# Shaping a minibinder against a Sphingomonas GTA-gp10 family protein

The starting design was a helical minibinder of 84 residues that laid its first and third helices against a GTA-gp10 family protein from Sphingomonas. All structures and binding outcomes described here were computed, and none was measured.

Target sequence: MSTPPKRAPRPRRAVAPRAGRAASPDRGEHEIELAGVTYLLRPSHAAMQTIEIETGHSLLALMRMANGGDLTLEVIGIMLAELIRAGADADDQATRHVSPEKIGELAYEQGLPRIIARLTVLLADAISGGRDAEGNAKAAPTMTSGDAGAA

Starting binder sequence: MSEEELQRLKRELFALKDRVVEADRIGDATPESIREVAYLKRKLLEIKEKIKDDKSQEAEIMDMLINAPLTLIQIIQEEQAAMQ

Modelled complex:
Amino acid sequence: MSTPPKRAPRPRRAVAPRAGRAASPDRGEHEIELAGVTYLLRPSHAAMQTIEIETGHSLLALMRMANGGDLTLEVIGIMLAELIRAGADADDQATRHVSPEKIGELAYEQGLPRIIARLTVLLADAISGGRDAEGNAKAAPTMTSGDAGAA
Amino acid sequence: MSEEELQRLKRELFALKDRVVEADRIGDATPESIREVAYLKRKLLEIKEKIKDDKSQEAEIMDMLINAPLTLIQIIQEEQAAMQ
């Protein structure tokens, strides 16, 4: 167990309020800051399935679009909103019901290059079998696309 | 390559990816952070080289898993340079 992170480099943004608990990098959890609020991103099977339905693209297609710089604001907003909703605490109704349109607007204002890069890393995890059905990191991913726990 | 080697590389890749995300969260340009990011870049490129000749769909997915944190590293390094 390493020492407390007191000697770690300073957080990227000081004192950003959080919508929910902090992401644990040790568990492969992600987070993102929008308009001064930090949101947990949870790639649960349900969130990923909703993303496919609402965007009309398979996860692999989205990954290729992300790597090619082809994600649109509409798609980014849908992806972020579903990931944020899935990461929200059960009693946080505002976060559980964020709209894709508002989230897309906030993402645009925050700066798309970093947001797209963070989404790409998350999506790569999900595609590679790096997540269980609840969206938590797995210790030993396989090279199959099917380890999302949909069964 | 062998299934055992591939699984070892995936485990290493997942650990490296987590460290890249953490470096992005930290977001500073201390000598330590710059060295960490450079190290992570080198390790990711080493894995990419090891799988480069595999033409399977599995290798394509692995390559995207490698390229994703490399893209984030590019942004991190640009920001670190701007801070200096």

On binder helix 3, I61, M64, L65, A68, P69, L72 and I75 formed a nonpolar stripe across target M63, R64 and the stretch from P113 to S128. Salt bridges flanked it, joining binder E60 to target R64 and binder E79 to target R114. On helix 1, binder K17 paired with target D125, and binder D24 with target R12, R114 and R118.

Each design mutated the binder and was compared with the parent sequence, meaning the best one up to that point.

## Design 1

When D28->Q/A68->I was introduced into the starting sequence, predicted binding was greatly weakened. Binder A68 had rested against target T120 and V121. Isoleucine also reached target M63, and the binder shifted. Loop position 28 made no lasting contact in either form, so a branched side chain crowding position 68 was the likelier cause. Neither mutation was kept.

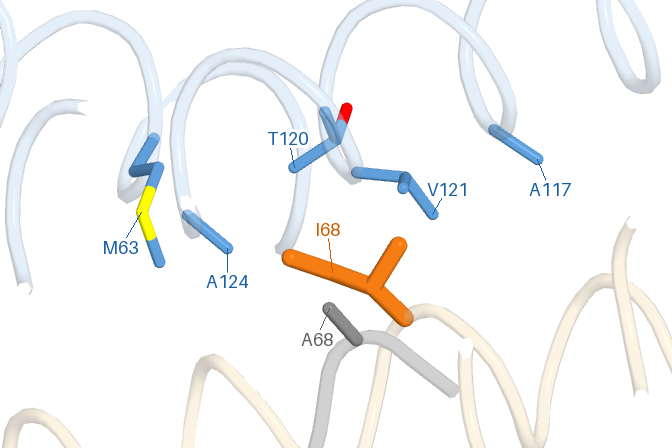
A68->I near target M63, T120 and V121, with the old side chain gray, the new one orange and target residues blue. The close-ups each come from a single predicted structure, whose polar contacts are dashed; the text goes by what most predictions agree on, which may be fewer bonds.

## Design 2

Predicted consequence of D18->S/R25->T/Q57->E: strengthened binding. Binder R25 had leaned on target E31, whereas threonine only grazed target R13 and R118. As the binder moved, its D24 gained a salt bridge to target R13 and its I61 met target L60. Neither S18 nor E57 of the binder held a contact. Reducing positive charge near an arginine-rich surface may have helped, and this became the parent sequence.

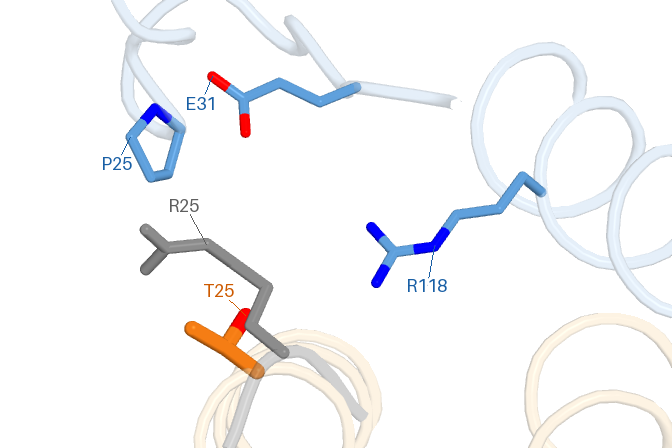
R25->T with target P25, E31 and R118.

## Design 3

S18->D/I26->Y seemed to enhance predicted affinity. Binder position 18 returned to aspartate, still without a partner. In the binder loop, I26 had only brushed target R10, R12 and R13, but tyrosine lay against R13, as aromatic rings often do with arginine. The pose changed, and binder T25 gained a hydrogen bond to target R118. Both mutations were carried forward.

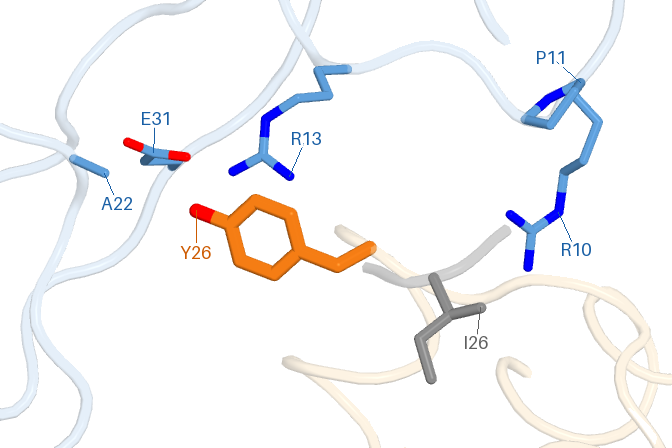
I26->Y beside target R10, P11 and R13.

## Design 4

When I61->R/I76->Y entered the parent sequence, modelled binding was essentially unchanged. Binder I61 had touched target L60 and M63. Arginine retained L60, perhaps through its long aliphatic stem, while binder position 76 stayed out of contact. Binder Y26 slipped off target R13 without evident cost. The parent was retained.

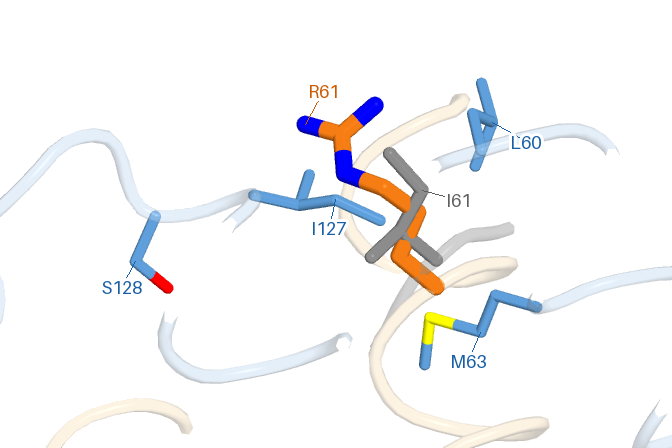
I61->R among target L60, M63, I127 and S128.

## Design 5

Computed consequence of E60->D/A68->K: preserved binding. The shorter acid at binder position 60 still paired with target R64. Lysine at 68 kept alanine's contacts with target A117 and T120 and hydrogen-bonded to the backbone of target A66. A slender, flexible chain could apparently fit here, but the parent did not change.

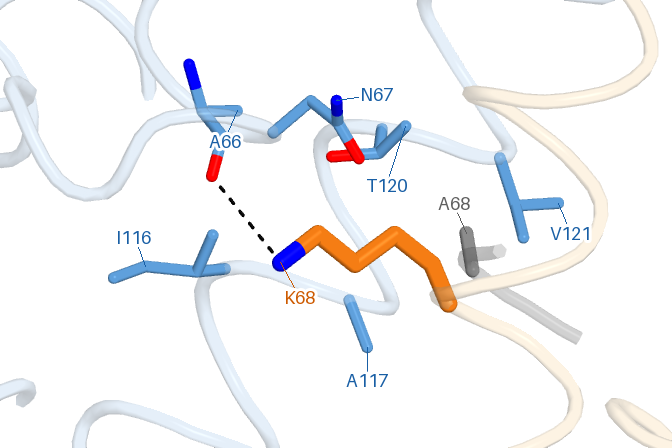
A68->K with target A66, A117 and T120.

## Design 6

K10->S/A68->L appeared to diminish predicted affinity sharply. Serine lost the hydrogen bond from binder K10 to the backbone of target S128. Leucine at 68 exchanged target A117 for M63, and the displaced binder lost the bond between its T25 and target R118. Either the missing helix 1 anchor or branched bulk on helix 3 could have been responsible. Both mutations were dropped.

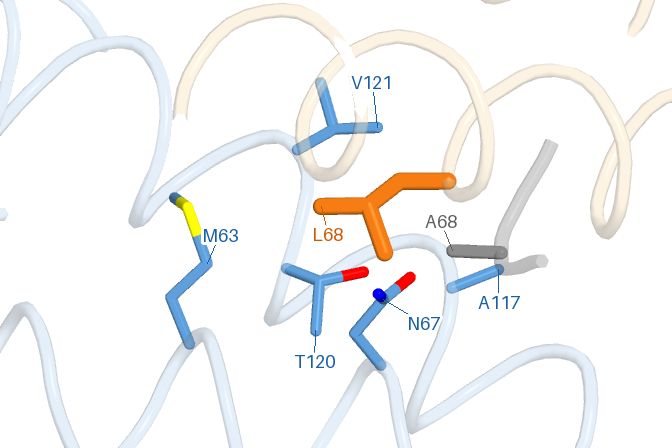
A68->L near target M63, A117 and T120.

## Design 7

When D24->Q/L65->M/T71->I was introduced, computed binding became much weaker. Binder D24 had formed salt bridges with target R114 and R118. Neutral glutamine offered only hydrogen bonds, to target R118 and through backbone to R13. Methionine at 65 kept target A124 but lost V121, while isoleucine at 71 preserved the old contacts. The lost charge was a plausible cause, though it was not isolated. The parent stood.

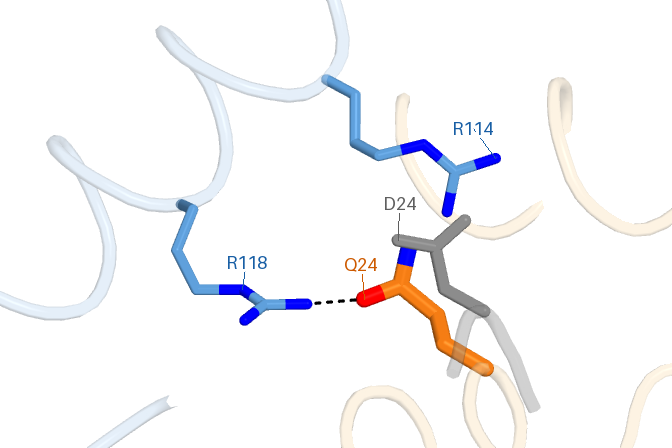
D24->Q with target R114 and R118.

## Design 8

Predicted consequence of K10->L/M64->Y: greatly weakened binding. Leucine at binder position 10 touched target P141 but could not replace lysine's hydrogen bond to target S128. Tyrosine at 64 met target M63, R64 and N67 as methionine had, yet the binder shifted and its F14 left target A124. The lost bond, the rigid ring or both may have mattered, and neither change was kept.

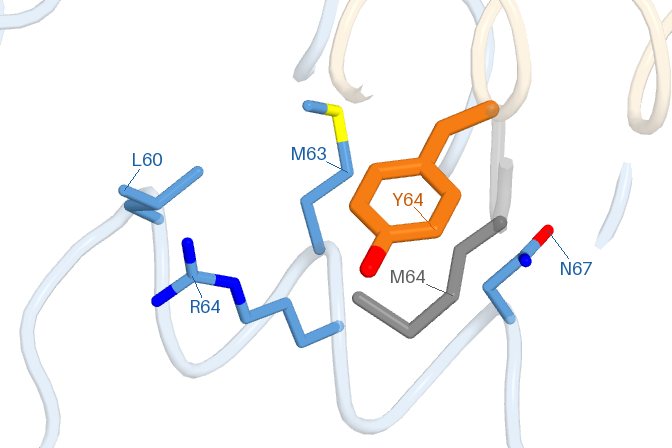
M64->Y beside target M63, R64 and N67.

## Design 9

K17->D/Y26->W seemed to lower modelled affinity. The salt bridge from binder K17 to target D125 gave way to neighbouring negative charges, a likely source of repulsion. Tryptophan at 26 settled on target R10 instead of R13. Binder E22 gained a salt bridge to target R7 in the altered pose, but the parent remained ahead.

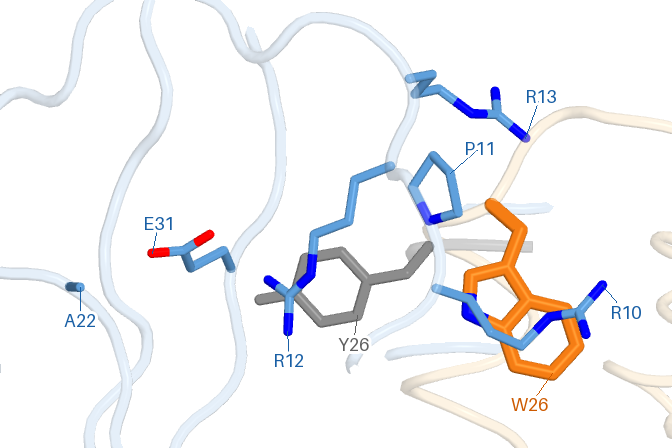
Y26->W near target R10, R12 and R13.

## Design 10

With L65->Y/A68->Y in the parent sequence, predicted binding was severely weakened. Binder Y65 still covered target V121 and A124, while Y68 left target A117 and hydrogen-bonded to the backbone of target M63 and N67. However, binder F14, Y26 and I61 each lost packing. The large rings probably gained their contacts at the expense of the surrounding fit, and they were discarded.

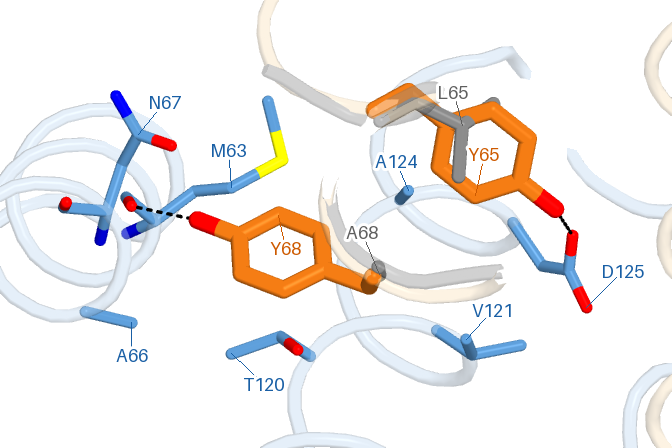
L65->Y/A68->Y among target M63, N67, T120, V121 and A124.

## Design 11

Modelled consequence of M64->N/L65->I/M83->D: weakened binding. Binder M64 had spread across target M63, R64 and N67, whereas asparagine only hydrogen-bonded to that N67. Isoleucine at 65 traded target V121 for M63, and binder position 83 remained unengaged. A small polar group may have been a poor substitute for methionine's broad surface. The parent was unchanged.

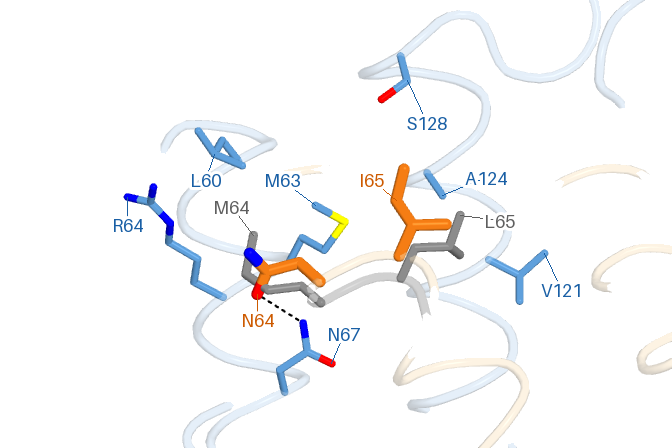
M64->N/L65->I with target M63, R64, N67, V121 and A124.

## Design 12

F14->L/L72->K appeared to reduce predicted affinity greatly. In the parent, binder F14 lay on target A124, D125 and S128, and binder L72 on target R114, A117 and R118. The mutant could not be placed reliably, so its contacts were unknown. Losing the ring or putting lysine beside arginines could each have hurt. It was set aside.

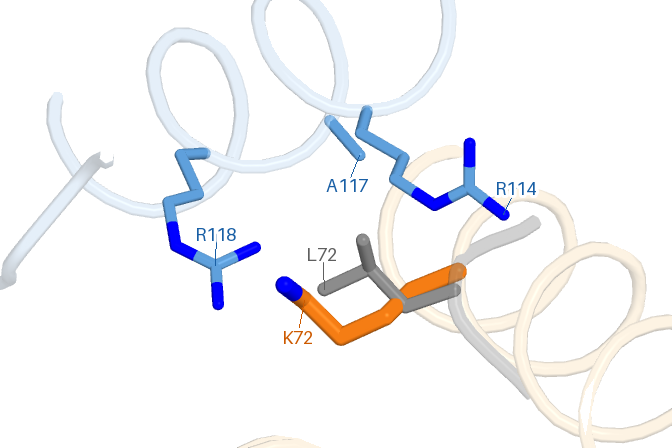
L72->K with target R114, A117 and R118.

## Design 13

When E60->M/E79->M was introduced, expected binding fell steeply. These helix 3 glutamates had paired with target R64 and R114, respectively, and neither methionine found a stable partner. The binder moved, and its I61 left target L60. The salt bridges may have held the nonpolar stripe in register, though their separate contributions were unresolved. The glutamates stayed.

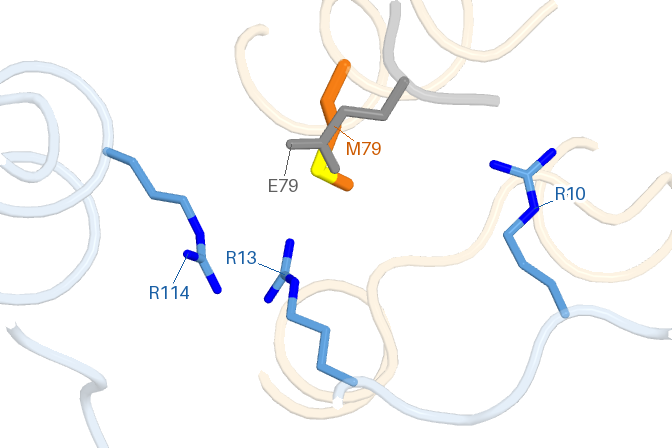
E79->M near target R10, R13 and R114.

## Design 14

Predicted consequence of D54->N/P69->L: strengthened binding. Binder loop position 54 held no contact before or after, and leucine at 69 only skimmed target V121, as proline had. Binder Y26 moved from target R13 to V15, and binder T25 lost its bond to target R118. These contacts did not explain the gain, although replacing proline may have steadied helix 3. This became the parent sequence.

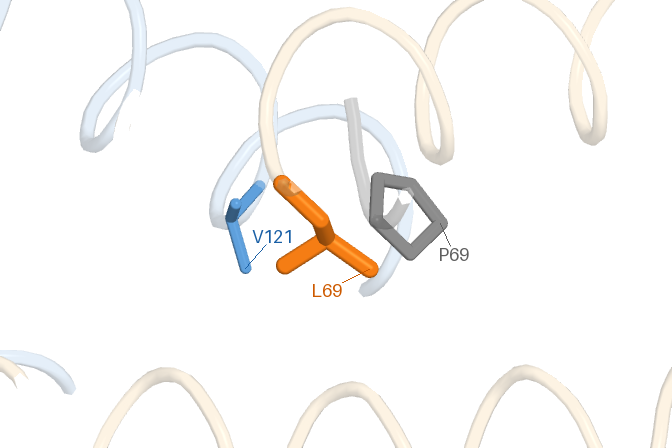
P69->L beside target V121.

## Design 15

A15->G/Q84->R seemed to leave computed affinity intact. Neither binder position, 15 in helix 1 or 84 at the C-terminus, engaged the target consistently before or after mutation. That probably accounted for their tolerance, and the parent was kept.

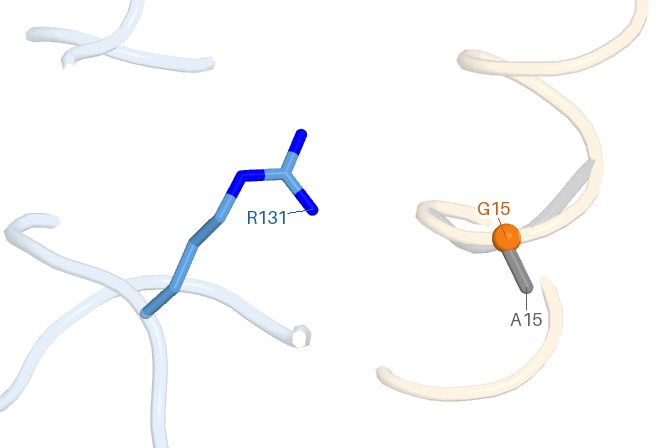
A15->G with target R131.

## Design 16

When A15->R/M64->I was placed in the parent sequence, predicted binding was about the same. Binder position 15 again found no partner. Isoleucine at 64 covered target M63, R64 and N67 as methionine had, suggesting that another aliphatic side chain could serve. Neither mutation was adopted.

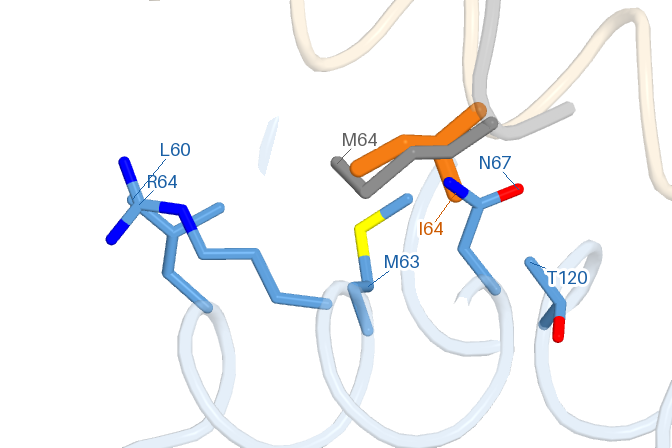
M64->I near target M63, R64 and N67.

## Design 17

Computed consequence of D24->E/T25->R/M64->I: preserved binding. Glutamate at binder position 24 maintained the salt bridges to target R114 and R118, and isoleucine again kept the contacts at 64. Arginine at 25 approached the like charges of target R12 and R18. New backbone hydrogen bonds to target R13 may have offset that repulsion. The parent stayed in place.

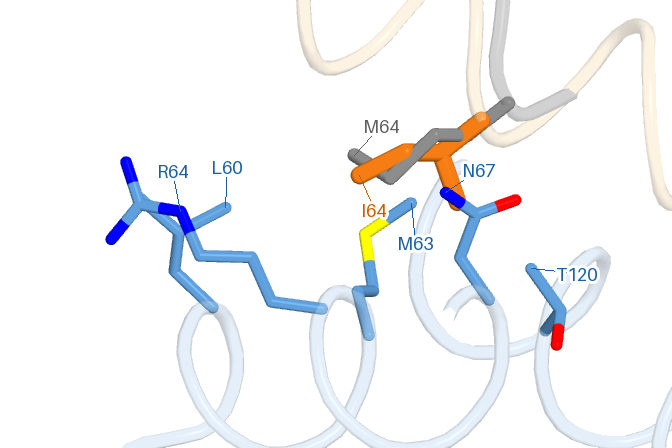
M64->I among target L60, M63, R64 and N67.

## Design 18

E57->D/I61->V/L72->A appeared to leave predicted affinity much as it was. Aspartate at binder position 57 left target L60 and grazed R64, while valine at 61 kept target M63 and exchanged L60 for A124. Alanine at 72 gave up leucine's contacts with target R114, A117 and R118, which suggested that they were dispensable in this combination. These mutations were not carried forward.

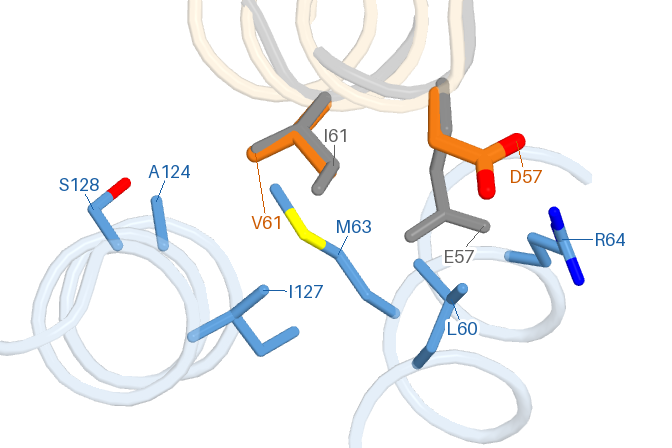
E57->D/I61->V with target L60, M63, R64 and A124.

## The best design and what the target favored

Design 14 was the best overall, with a confidently modelled interface and far better predicted binding than the start. It carried R25->T/I26->Y/D54->N/Q57->E/P69->L.

Final binder sequence: MSEEELQRLKRELFALKDRVVEADTYGDATPESIREVAYLKRKLLEIKEKIKDNKSEEAEIMDMLINALLTLIQIIQEEQAAMQ

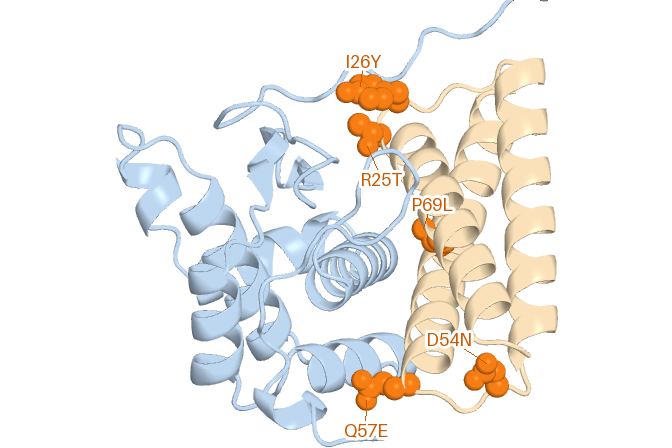
The whole final complex, with the target pale blue, the binder pale orange and side chains that differ from the start as orange spheres.

Because mutations came in groups, preferences at single positions remained inferences. The predictions favored a nonpolar face on binder helix 3, with aliphatic residues at 61 and 64, leucine at 65 and alanine at 68, alongside F14 on helix 1. Lysine was tolerated at 68 and alanine at 72.

Around that face, they favored acids at binder positions 24, 60 and 79, facing target R64, R114 and R118, with either acid length serving at 24 and 60. They also favored binder K10 near target S128 and binder K17 opposite target D125. Gains accompanied threonine at binder position 25, tyrosine at 26 and leucine in place of proline at 69.

The predictions argued against branched or aromatic bulk at binder position 68, tyrosine or asparagine at 64, and a smaller residue at 14 combined with lysine at 72. They also consistently disfavored designs that neutralized or reversed the charged anchors at 10, 17, 24, 60 and 79.